# Tuning a minibinder against a Peptoniphilus ivorii acetyltransferase

The target is a predicted acetyltransferase from Peptoniphilus ivorii, or possibly one domain of it.

Target sequence: MKFTESLPAVEAYNALRLSSGIGNAKAPAQVRRALAGSLYVISGYDGEKLVAMGRIVGDGGITYGIADVMVDRAYQGKGLGEEIVSRIDDWLDANTEGECFIMLLANAGAARFYARHGFRYVDPKMVGMLRT

Starting binder: MSPEEREERLRFLLYRARRAFRLIKEKNPEMTGEEVAARVFRLAAHRYGLTPEEERAVLALLAELVAS

Every structure and binding change described here is computed, and none is confirmed by measurement.

## R16K

Problem: The starting binder is our first template. In its first helix, R16 hydrogen-bonds to the target's S86, rests against D89 and forms salt bridges with D90 and D93. How does the R16K candidate bind by comparison?

Solution: It is predicted to bind far more weakly, and no reliable bound arrangement emerges. Lysine keeps the charge, but probably cannot span this acidic helix as arginine's broad guanidinium group does.

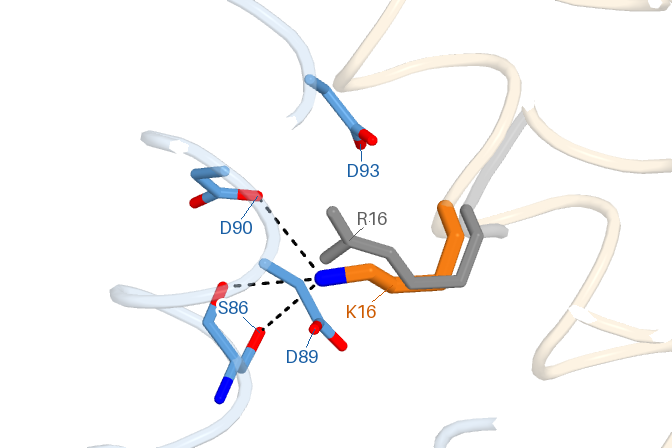
R16K near target residues S86, D89, D90 and D93, with the old side chain gray, the new one orange and the target's residues blue. Only one of the repeated predictions is pictured each time, with dashes for its possible hydrogen bonds; the description keeps to bonds found in a majority of the models.

## F12Y

Problem: The binder's F12, also in the first helix, lies against the target's R116 and H117. Gain, loss or no change from F12Y?

Solution: A predicted loss. Y12 keeps H117 and hydrogen-bonds to D89, while the binder's E8 and Y15 reach the target's R116 and S86. However, binder residues I24, K27 and Y48 give up contacts. Accommodating the hydroxyl may shift the binder at a net cost.

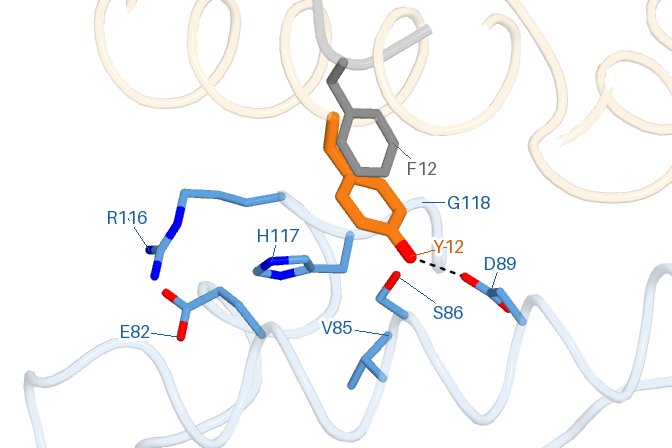
F12Y with target residues including D89, R116 and H117.

## K27M

Problem: Further along that helix, K27 touches the target's A94 and hydrogen-bonds to N95. In which direction does K27M push binding?

Solution: Downward, in the prediction. Methionine still meets A94, but the N95 bond disappears, as does the contact between the binder's I24 and the target's D93. A polar, positive tip probably suits this end of the acidic helix better.

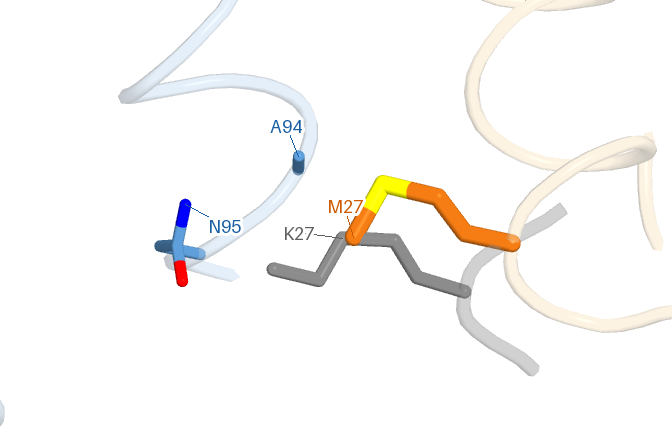
K27M beside target residues A94 and N95.

## L23I

Problem: The binder's L23, in the first helix, sits against the target's D90. Is L23I expected to enhance or reduce affinity?

Solution: It is expected to enhance it, and the candidate becomes the template. I23 touches both D90 and A94, so branching nearer the backbone may fit the small A94 better. That apparently outweighs the contacts lost between binder and target: F12 with R116, I24 with D93, and Y48 with H117.

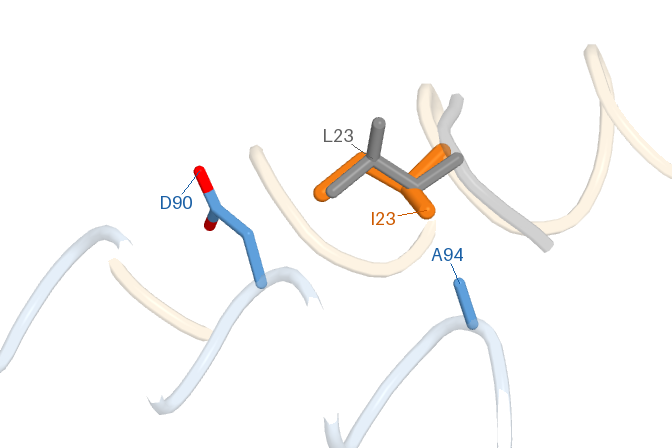
L23I beside target residues D90 and A94.

## F12R

Problem: In the new template, F12 leans on the target's H117. How does binding compare after F12R?

Solution: The candidate is modelled as a weaker binder. R12 hydrogen-bonds to the backbone of the target's R116, but brings like charges close together. Taken with the tyrosine result, this suggests that the site prefers a nonpolar ring to an extra hydrogen bond.

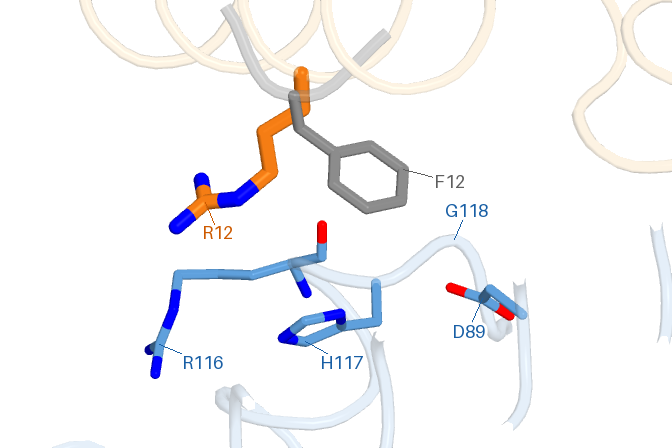
F12R among target residues D89, R116, H117 and G118.

## R47L

Problem: From the binder's second helix, R47 forms a salt bridge with the target's D93, hydrogen-bonds to T96 and touches I102. Does R47L bring a gain, a loss or no change?

Solution: A large computed loss, with no convincing model of the complex. Leucine might seem a natural partner for I102, but it offers nothing to D93 or T96, and those polar links probably anchor this helix.

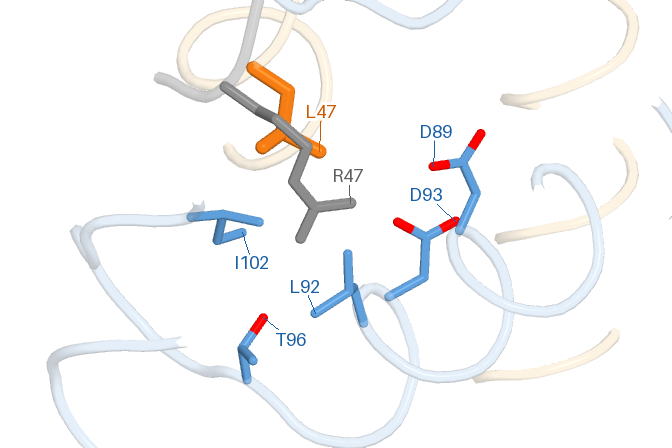
R47L with target residues including D93, T96 and I102.

## R39D

Problem: R39, also in the second helix, lies along E97 in a target loop and pairs with its charge. Which way does R39D move binding?

Solution: Sharply downward, by prediction. D39 makes no lasting contact with the target. Aspartate is short and shares the charge of E97, so repulsion likely replaces attraction.

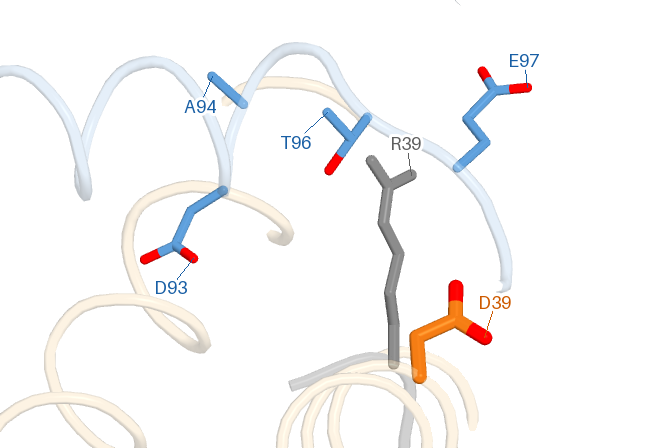
R39D near target residues D93, A94, T96 and E97.

## Y48G

Problem: Y48, on the binder's second helix, rests on the target's loop residue G118. Should we expect Y48G to raise or lower affinity?

Solution: It is expected to lower it greatly. G48 only grazes G118 and R120, and a new salt bridge from the binder's R16 to the target's D89 does not compensate. Losing the ring probably uncovers the flat surface at G118, and glycine may also loosen the binder's helix.

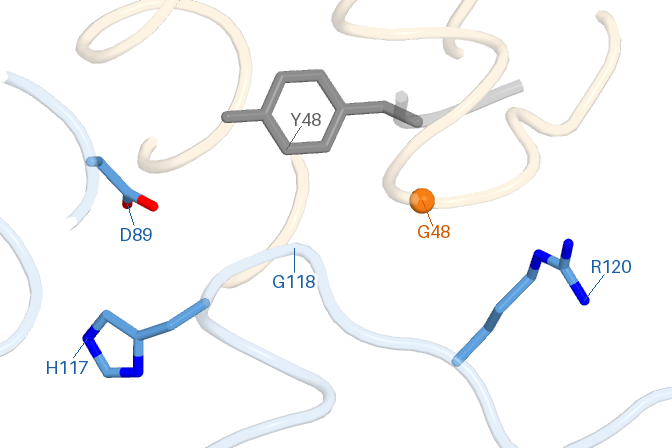
Y48G near target residues D89, H117, G118 and R120.

## I23K

Problem: The template's I23 is in contact with the target's D90 and A94. How does the I23K candidate bind relative to the template?

Solution: Far more weakly, according to the prediction, which finds no dependable placement for it. Although D90 is acidic, this spot seems to need a compact hydrophobic group, as leucine and especially isoleucine provide.

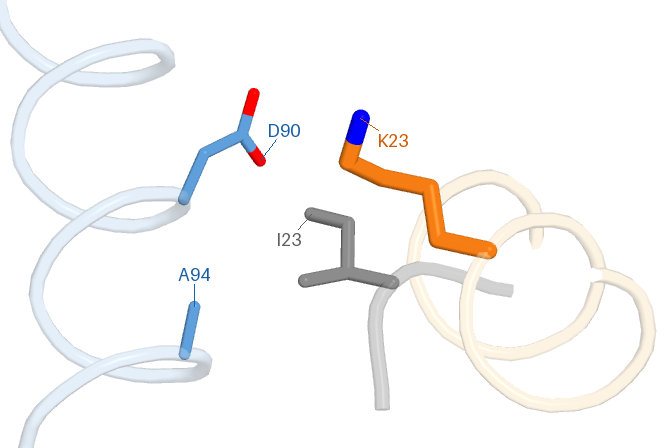
I23K beside target residues D90 and A94.

## R19L

Problem: R19, in the binder's first helix, lies against the target's D90 and forms a salt bridge with it. Gain, loss or no change from R19L?

Solution: A large predicted loss, leaving the binding mode uncertain. Leucine cannot form the salt bridge, and probably crowds the D90 carboxylate without balancing its charge.

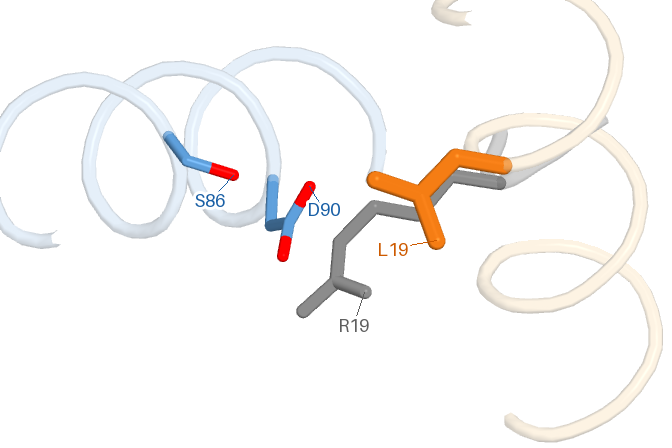
R19L near target residues S86 and D90.

## A20V

Problem: Next door, the binder's A20 sits against the target's D93. In which direction does A20V push binding?

Solution: Steeply downward in the calculation, with no credible docked structure. There may be room for only a methyl group beside D93, which also pairs with the binder's R16 and R47. Valine also favors helices less than alanine does.

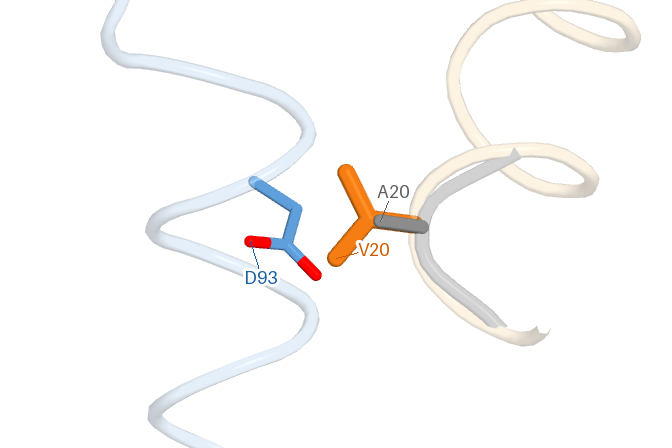
A20V, laid onto the earlier design's pose, beside target residue D93.

## R19K

Problem: The template's R19 contacts the target's D90 through both its chain and its charge. Is R19K expected to enhance or reduce affinity?

Solution: It is expected to enhance it, so this candidate, carrying I23 and K19, becomes the template. K19 keeps the D90 salt bridge and adds a hydrogen bond to the target's S86. Unlike leucine, lysine preserves the charge, and its smaller tip may fit between these residues better than arginine's.

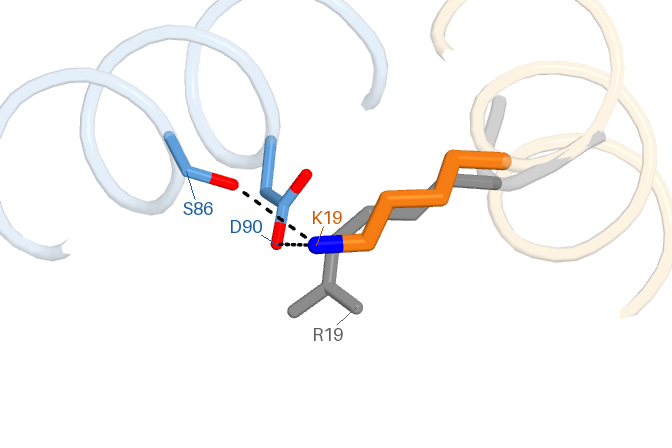
R19K near target residues S86 and D90.

## A20V on the K19 template

Problem: With K19 as its neighbor, A20 still meets the target's D93. How does an A20V candidate compare with this template?

Solution: It is predicted to bind far more weakly, again without a trustworthy bound structure. The same result in both backgrounds supports the idea that space at D93 is tight.

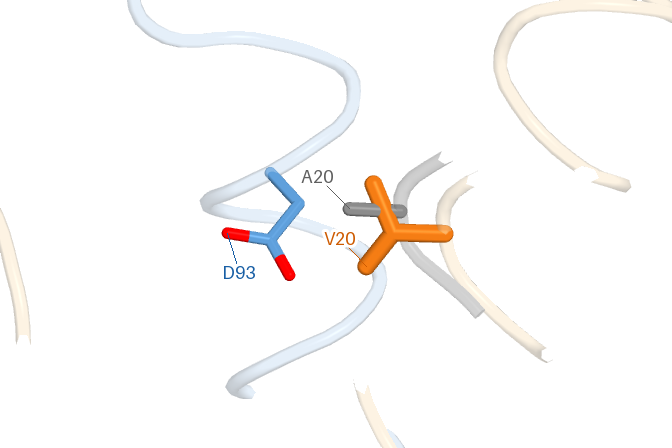
A20V beside target residue D93.

## R39E

Problem: In this template, R39 rests against the target's E97. Is R39E a gain, a loss or neither?

Solution: A large modelled loss, and the complex cannot be placed with confidence. Glutamate reaches further than aspartate yet also fares badly, which points to negative charge near E97 as the shared problem.

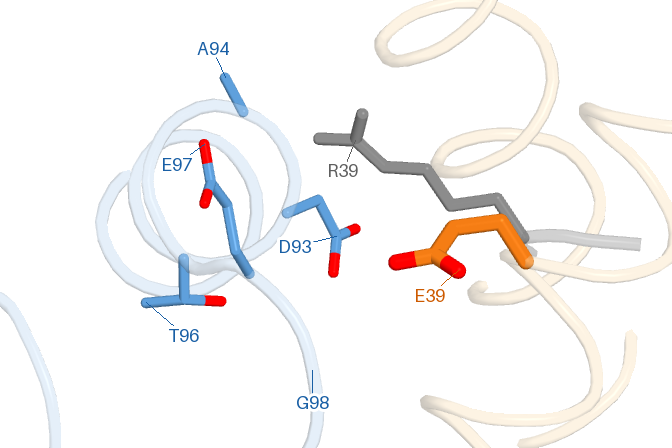
R39E with target residues including T96, E97 and G98.

## L43I

Problem: L43, in the binder's second helix, also lies against the target's E97. Where does L43I take binding?

Solution: Predicted binding stays about where it is, and the template keeps L43. I43 only brushes T96 and E97, while the binder's R47 trades its T96 hydrogen bond for contact with I102. These small rearrangements may cancel out.

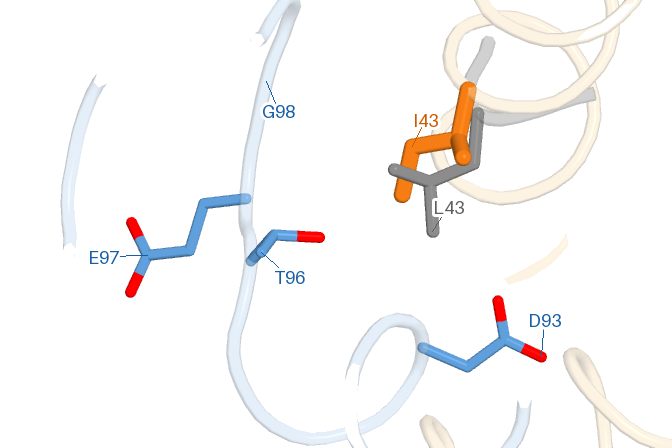
L43I near target residues D93, T96, E97 and G98.

## Y15N

Problem: Y15, in the binder's first helix, makes only glancing contact with the target's S86. Is Y15N expected to enhance or reduce affinity?

Solution: It is expected to do neither, and Y15 stays. N15 has no persistent target contact, while the binder's R47 picks up I102. The tyrosine probably contributes little to begin with.

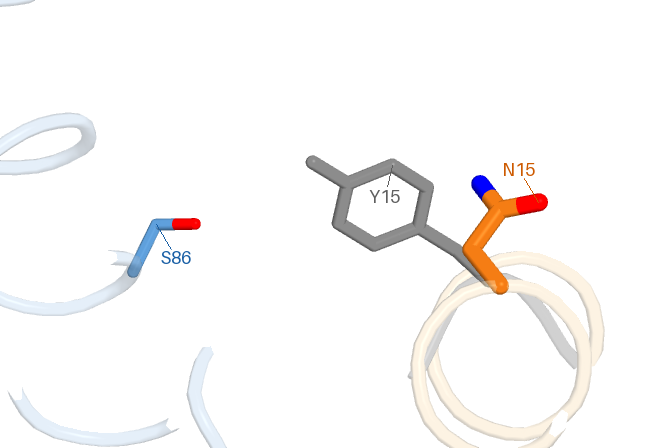
Y15N near target residue S86.

## The resulting design

The best design carries L23I and R19K. It is predicted to bind far better than the starting binder, with a confidently modelled interface.

Final binder: MSPEEREERLRFLLYRARKAFRIIKEKNPEMTGEEVAARVFRLAAHRYGLTPEEERAVLALLAELVAS

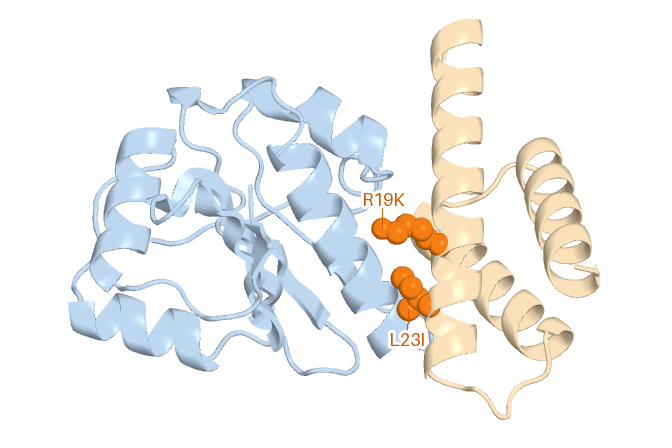
The whole final complex, with the target pale blue, the binder pale orange and the side chains that differ from the start as orange spheres.

## What this target wants

The predictions favor positive side chains facing the target's acidic helix: arginine at binder position 16 for D90 and D93, lysine at 19 for S86 and D90, and arginine at 47 for D93 and T96. Shape matters as well as charge, since lysine helps at 19 and hurts at 16. Beside the target's E97, arginine at 39 is favored over either acidic residue.

Around those charges, the models prefer a small alanine at 20 against D93, isoleucine at 23 across D90 and A94, and lysine over methionine at 27. Aromatic rings suit the neighboring patch, with the binder's F12 on H117 and Y48 on G118. Positions 15 and 43 tolerate the substitutions tried. The binder's H46 also contacts the target's G98 and E99, but its importance is untested.

The predictions argue against leucine at 19 or 47, negative charge at 39, extra bulk at 20, lysine at 23, polar tips at 12 and removal of the ring at 48.